# Shaping a minibinder against a DUF4936 protein

The target was a DUF4936 domain-containing protein from Betaproteobacteria, possibly a single domain of it. Its site consisted mostly of strands, with a few loop residues, and mixed aromatic, aliphatic and charged side chains.

Target sequence: MSTELSVPVSYYIYYRVRESAEREDAHATVRAMQAALAQRTGVRGRLLERYGEDVTWMEIYEDVRDPVAFEVALQEQTAAQNLEALIEPGSARHMERFTECA

Starting binder, 91 residues: MSLEEKVRLMSDEEVYAFIGELKEIAIENGLGNEKFREGVRAVFAAFGGMSDAEADRIIDSVDADEDMSLEDKADFLAFAMQGAYEKYLAQ

The predicted pose of the binder on its target:
């Protein structure tokens, strides 16, 4: 009867933005990716900067009901917007996945 | 008054200072430190509506990540707590 076989997943994606990137342009690029992702998946993301610093960012996507489809869309939109070009050399987009266990 | 209730009454400046204090505790003592865990639980309960079990699962998941140093793990959790607080403020 219910879809609890598809347990919701939340995604926390943490990285450093390269210092050479124009901050407003980098922010706009990530928000454009998030907008495209929301159009494809219905999942609205948040983008946070670390308090007191503006080079460490976190993307948050909560309560994702179809994680398989979402992760495909995320990978494709990340590539389409060339988000890897924004990342500090020698660092990476680090992703943590969280589920609610009953 | 519970720690969660104290946290909910904090000003902006106090919340960020508390998160910073928790980060330092984690760096000095590891993610298994009970004072650290109690603080993280209180922040996630106050601002994220999470149970202690949910908060512990997040801490344990981050702690298990072999690709992060202890400092990175502490920073990740501090950032996650900031995210919970800022979502709470936006409501």
């Amino acid at each position: 009867m219910s879809t609890e076989l598809s347990v919701p997943v939340s995604y926390y994606i943490y990285y450093r933005v390269r210092e050479s990137a124009e901050r407003e342009d980098a922010h706009a690029t990530v928000r454009a990716m998030q907008a495209a992702l929301a159009q494809r998946t219905g999942v609205r993301g948040r983008l946070l900067e670390r308090y007191g610093e503006d080079v460490t960012w976190m993307e948050i996507y909560e309560d994702v009901r179809d994680p398989v489809a979402f992760e495909v869309a995320l990978q494709e939109q990340t590539a389409a917007q060339n988000l890897e070009a924004l990342i500090e050399p020698g660092s990476a987009r680090h992703m943590e996945r969280f589920t609610e266990c009953a | 008054m519970s720690l969660e209730e104290k946290v909910r009454l904090m000003s902006d400046e106090e919340v960020y200072a508390f998160i910073g204090e928790l980060k330092e505790i984690a760096i000095e003592n590891g993610l298994g430190n009970e004072k650290f865990r109690e603080g993280v639980r209180a922040v996630f309960a106050a601002f994220g509506g999470m149970s202690d079990a949910e908060a512990d699962r997040i801490i344990d998941s981050v702690d298990a990540d072999e690709d992060m140093s202890l400092e990175d793990k502490a920073d990740f959790l501090a950032f996650a707590m900031q995210g919970a607080y800022e979502k709470y403020l936006a409501q």

All structures and binding outcomes here were predicted, not measured. The starting binder could not be placed reliably on the target. Each variant was built from the best design so far and compared with it.

## The strand face and its charged borders

The first change was A80G, in the binder's fifth helix, where the alanine had no assignable contacts. It improved predicted binding and was kept. The binder now settled into place, with G80 grazing target M58, although so faint a contact did not explain the gain.

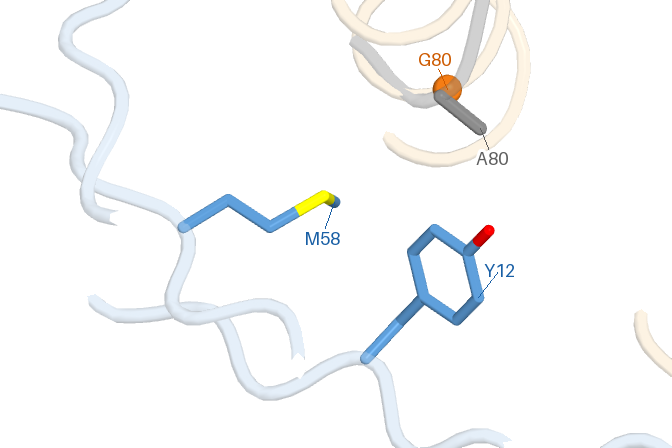
A80G beside target Y12 and M58, with the old side chain gray, the new one orange and target residues blue. In every panel, a dashed line is a polar contact in that particular model; the text counts only contacts that most of the models share.

G20D replaced a second-helix glycine that had no consistent partner. The binder with G20D was predicted to outbind the best design so far, and succeeded it. D20 formed a salt bridge with target R50, and binder D72 gained one with target R16. Pairing these arginines with acids probably helped.

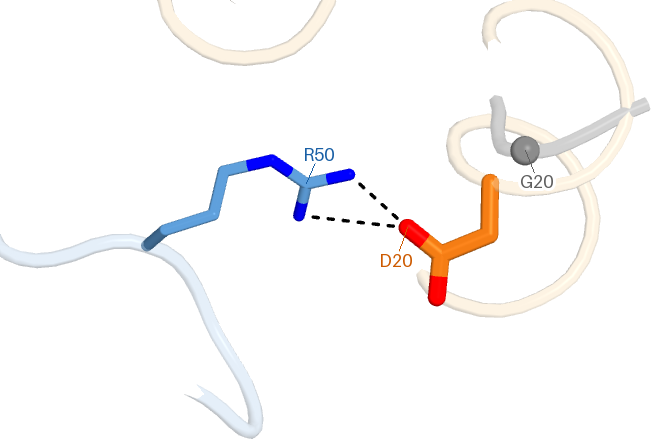
G20D beside target R50.

K87E reversed the charge of a fifth-helix lysine that lay against target E62 and formed a salt bridge with it. In the model, this appeared to leave the binder worse at binding, so the lysine stayed. E87 paired with target R46 instead, and binder R57 lost a hydrogen bond to the backbone of target T99. The new bridge apparently could not repay these losses.

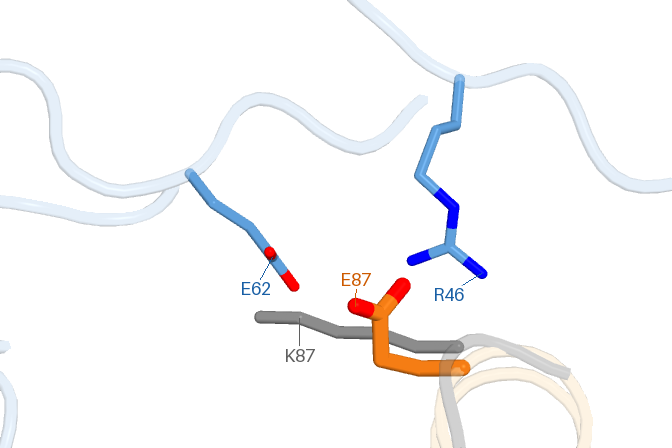
K87E with target R46 and E62.

G80W put the largest side chain where glycine had grazed target M58. For predicted binding it was detrimental, and it was dropped. W80 rested against target Y12 and F98, but its rigid rings may have fitted awkwardly.

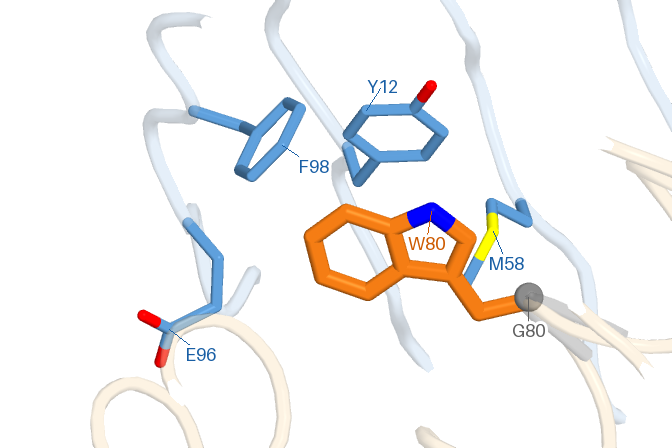
G80W with target Y12, M58, E96 and F98.

## The second helix and the target loop

K23R exchanged one positive residue for another in the second helix, close to the likewise positive target R50. This variant was predicted to be by far the weaker binder and was discarded. It had no dependable placement, perhaps because arginine's broader charged group aggravated the repulsion.

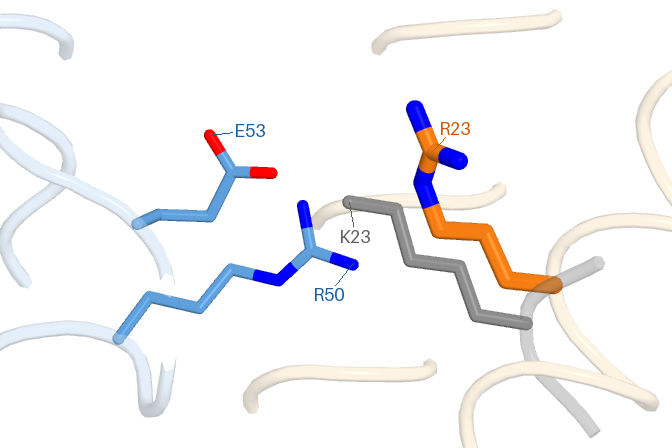
K23R with target R50 and E53.

Y16E replaced a second-helix tyrosine that leaned on target Y51. The computed consequence was greatly weakened binding, so Y16 stayed. The binder's position became uncertain, suggesting that a charged glutamate could not stand in for contact between aromatic rings.

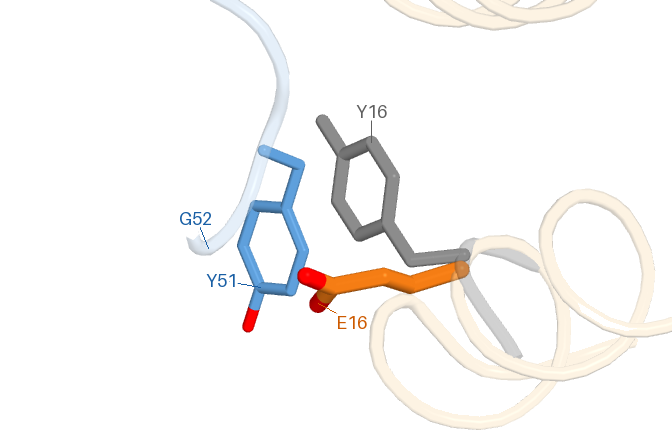
Y16E overlaid on the earlier design's pose, with target Y51 and G52.

## The fifth helix and its surroundings

F79M altered a fifth-helix residue nestled among target Y14, L48, E49, R50, T56, W57 and M58. It improved modelled binding and was carried forward. Methionine kept the same neighbors, while binder S61 gained contact with target F98 and binder D75 a salt bridge with target R16. A flexible side chain may have let the binder seat itself better than the ring had.

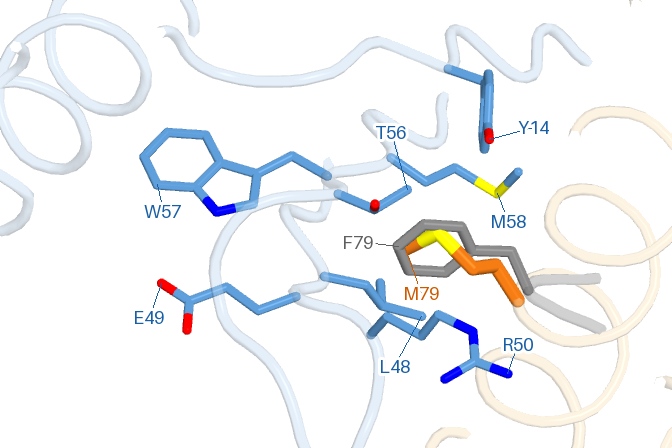
F79M among target Y14, L48, E49, R50, T56, W57 and M58.

R57L and D72G came together. In the fourth helix, R57 had brushed target C101; in the fifth, D72 had packed against and hydrogen-bonded to target Y14 and paired with target R16. The binder with both changes was predicted to fall far short of the best design so far, and neither was kept. L57 had no regular partner, G72 only skimmed target Y14, and binder D75 also lost its bridge to R16. Losing both bridges was a plausible cause, but neither change was tested alone.

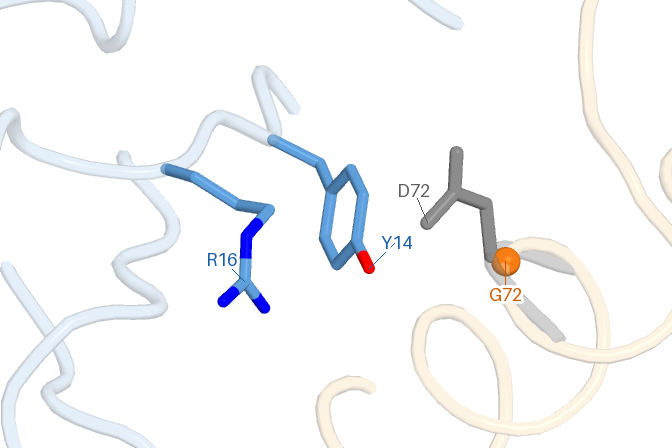
D72G with target Y14 and R16.

K87H replaced the lysine that now touched target R46 as well as bridging to target E62. In the model, it appeared to leave the binder much worse at binding, and it was dropped. H87 touched only R46. Both replacements here gave up the E62 bridge, suggesting a need for lysine's reach and positive charge.

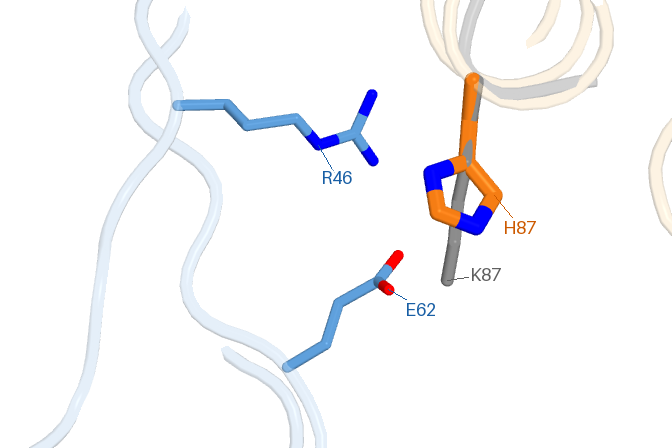
K87H with target R46 and E62.

Y16E was tried again, now alongside binder M79, with the tyrosine still resting on target Y51. For expected binding it was highly detrimental, and Y16 remained. Again no reliable complex emerged, supporting the inference that the ring helped anchor the binder.

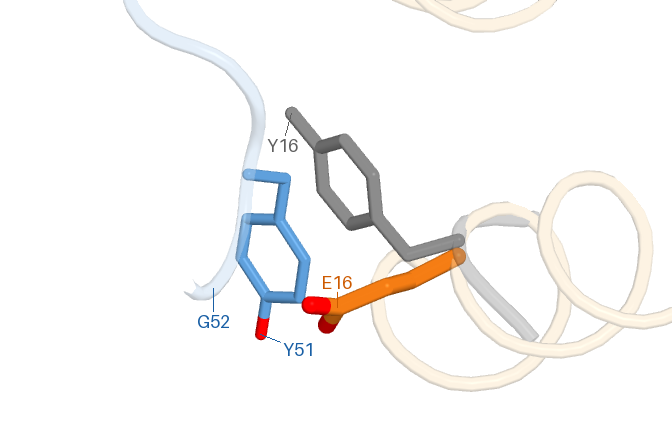
Y16E superimposed on the earlier design's pose, with target Y51 and G52.

Q82L changed a fifth-helix glutamine that lay against target R50 and Y51 and hydrogen-bonded to the backbone of target E49 and Y51. This variant was computed to be much the weaker binder and was set aside. It could not be positioned with confidence, probably because leucine's side chain cannot make those hydrogen bonds.

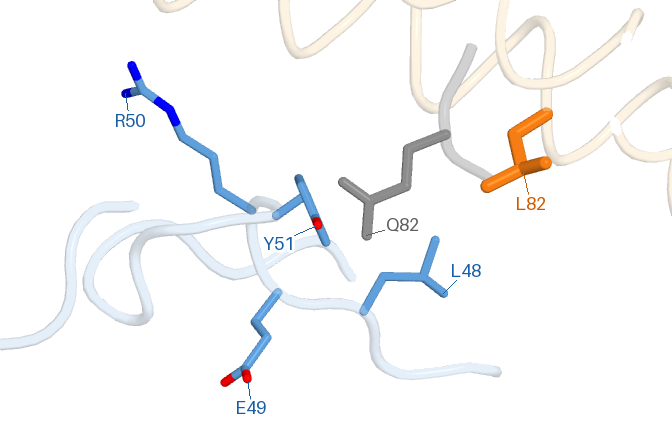
Q82L with target L48, E49, R50 and Y51.

F76H replaced a fifth-helix ring that sat against target Y12, Y14, M58 and E96. The predicted consequence was sharply weakened binding, so F76 stayed. The binding arrangement became uncertain; the smaller, more polar histidine presumably covered this largely nonpolar patch poorly.

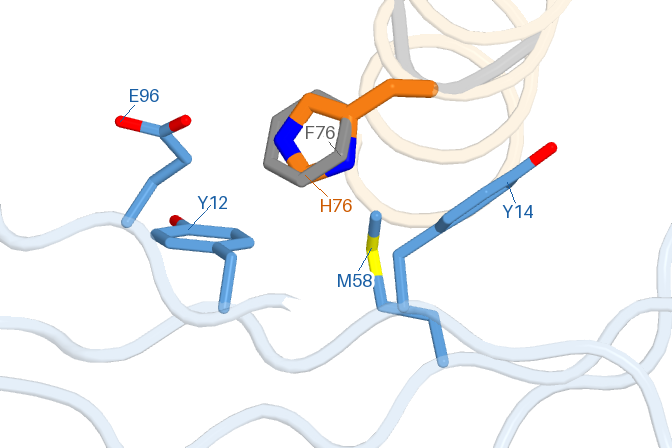
F76H overlaid on the earlier design's pose, with target Y12, Y14, M58 and E96.

M68Y altered a binder loop residue, just before the fifth helix, that touched target H94. It greatly weakened predicted binding and was dropped. Y68 kept that contact, added a hydrogen bond to H94 and reached target Y14, while binder S61 lost its packing against target F98. The ring may have nudged the binder aside, but the contacts did not explain so large a setback.

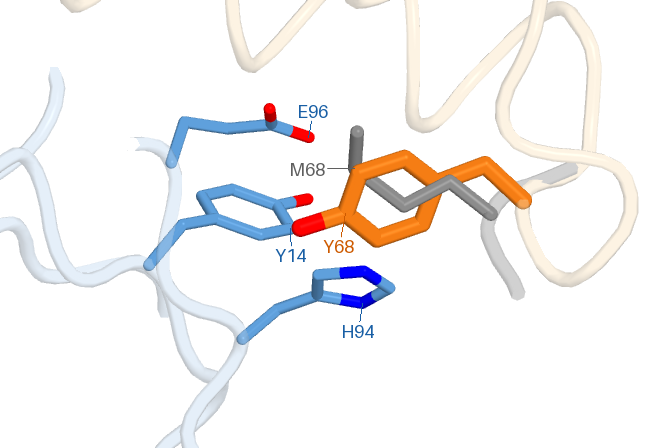
M68Y with target Y14, H94 and E96.

## Around target R50 and across the strands

A78V enlarged a fifth-helix alanine that only just reached target R50. The binder with A78V was predicted to outbind the best design so far, and took its place. Valine packed against R50, which perhaps outweighed the loss of packing between binder M79 and target Y14, and between binder K87 and target E62.

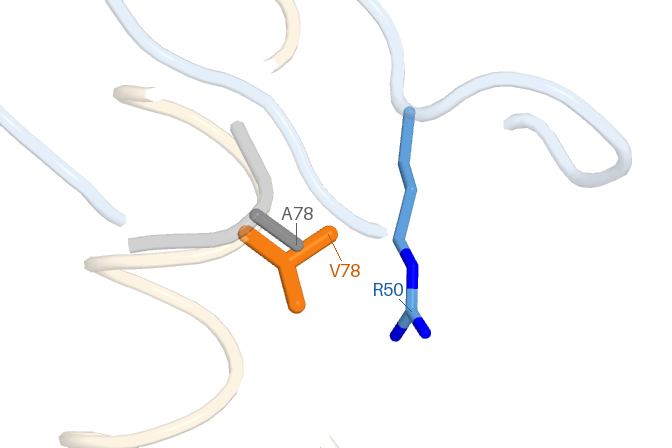
A78V beside target R50.

K23E and D65S were made together. Binder K23 had sat near the positive target R50, and binder D65, in a loop, against the negative target E96. In the model, the pair appeared to leave the binder better at binding, and both were kept. E23 formed a salt bridge with R50, while S65 lightly touched target H94 and E96. Binder I19 and D20 gained contact with target Y51, including a hydrogen bond from D20. Relief of like-charge repulsion probably helped, though neither change could be credited separately.

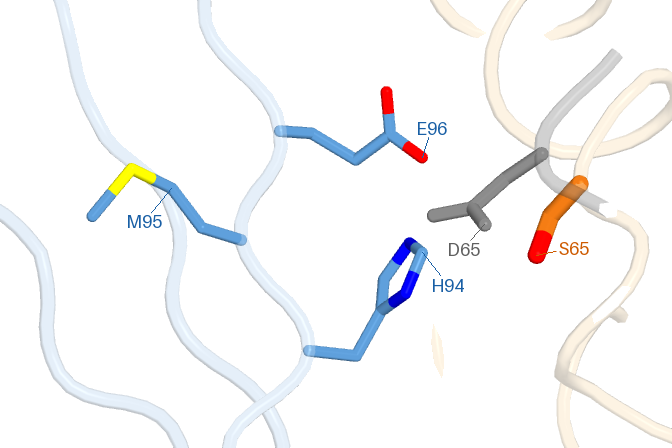
D65S with target H94, M95 and E96.

D75L replaced a fifth-helix aspartate that lay against target Y14, hydrogen-bonded to target Y14 and T56, and paired with target R50. For computed binding it was strongly detrimental, so D75 stayed. Leucine touched Y14 and R50 without those polar bonds, and binder I19 and D20 lost their contacts with target Y51. This spot seemed to need a carboxylate more than nonpolar bulk.

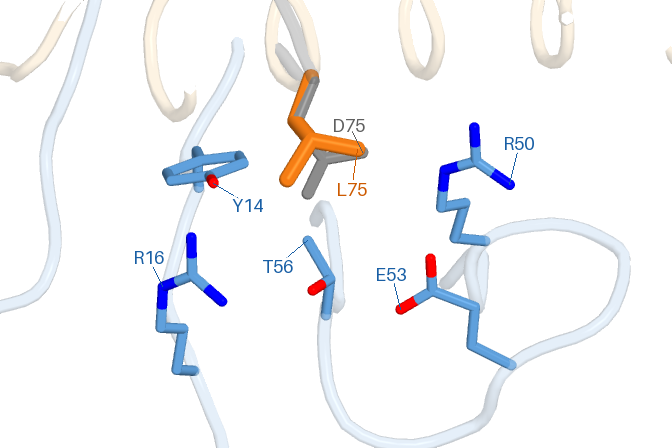
D75L with target Y14, R16, R50, E53 and T56.

G80M returned to the binder glycine that grazed target M58. This variant was predicted to be the stronger binder and was kept. M80 packed against target Y12, M58 and F98, although binder I19 and D20 lost their contacts with target Y51. Methionine may have adapted to a space that suited rigid tryptophan less well. Size alone could not explain this position, since glycine had beaten alanine, and the surrounding design had also changed between tests.

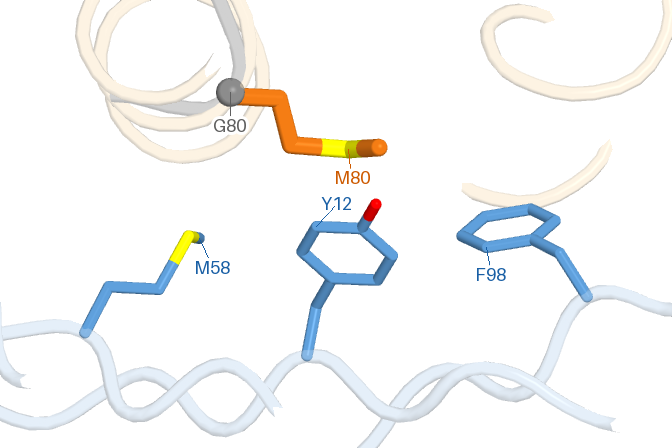
G80M with target Y12, M58 and F98.

## The whole interface

The best design overall carried G20D, K23E, D65S, A78V, F79M and, by way of glycine, A80M. It had a confidently modelled interface and was predicted to bind far better than the starting binder.

Final sequence: MSLEEKVRLMSDEEVYAFIDELEEIAIENGLGNEKFREGVRAVFAAFGGMSDAEADRIIDSVDASEDMSLEDKADFLVMMMQGAYEKYLAQ

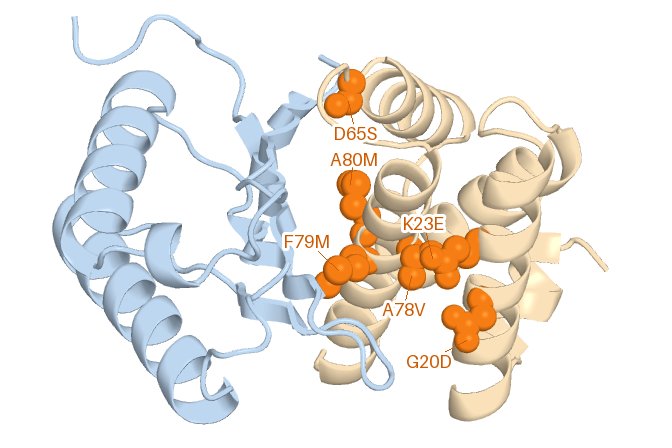
The final complex, with the target pale blue, the binder pale orange and side chains that differ from the start as orange spheres.

The predictions favored a nonpolar center on the binder's fifth helix: phenylalanine at 76 and flexible methionines at 79 and 80, covering the target strands around Y12, Y14 and M58. At the target loop, they favored binder valine 78 beside R50, tyrosine 16 against Y51 and glutamine 82 bonding to the backbone.

Around that center, they favored complementary charges: acids at binder positions 20, 23, 72 and 75 facing target R50 and R16, lysine at 87 facing target E62, and a neutral residue at 65 near target E96. Support for binder E23, S65 and D72 came from paired changes and was less direct.

In these models, the things to avoid were like charges near target R50, leucine in place of the polar groups at binder 75 and 82, glutamate at 16, histidine at 76, loss of the lysine at 87, and bulky rings at 68 or 80, even when they added contacts.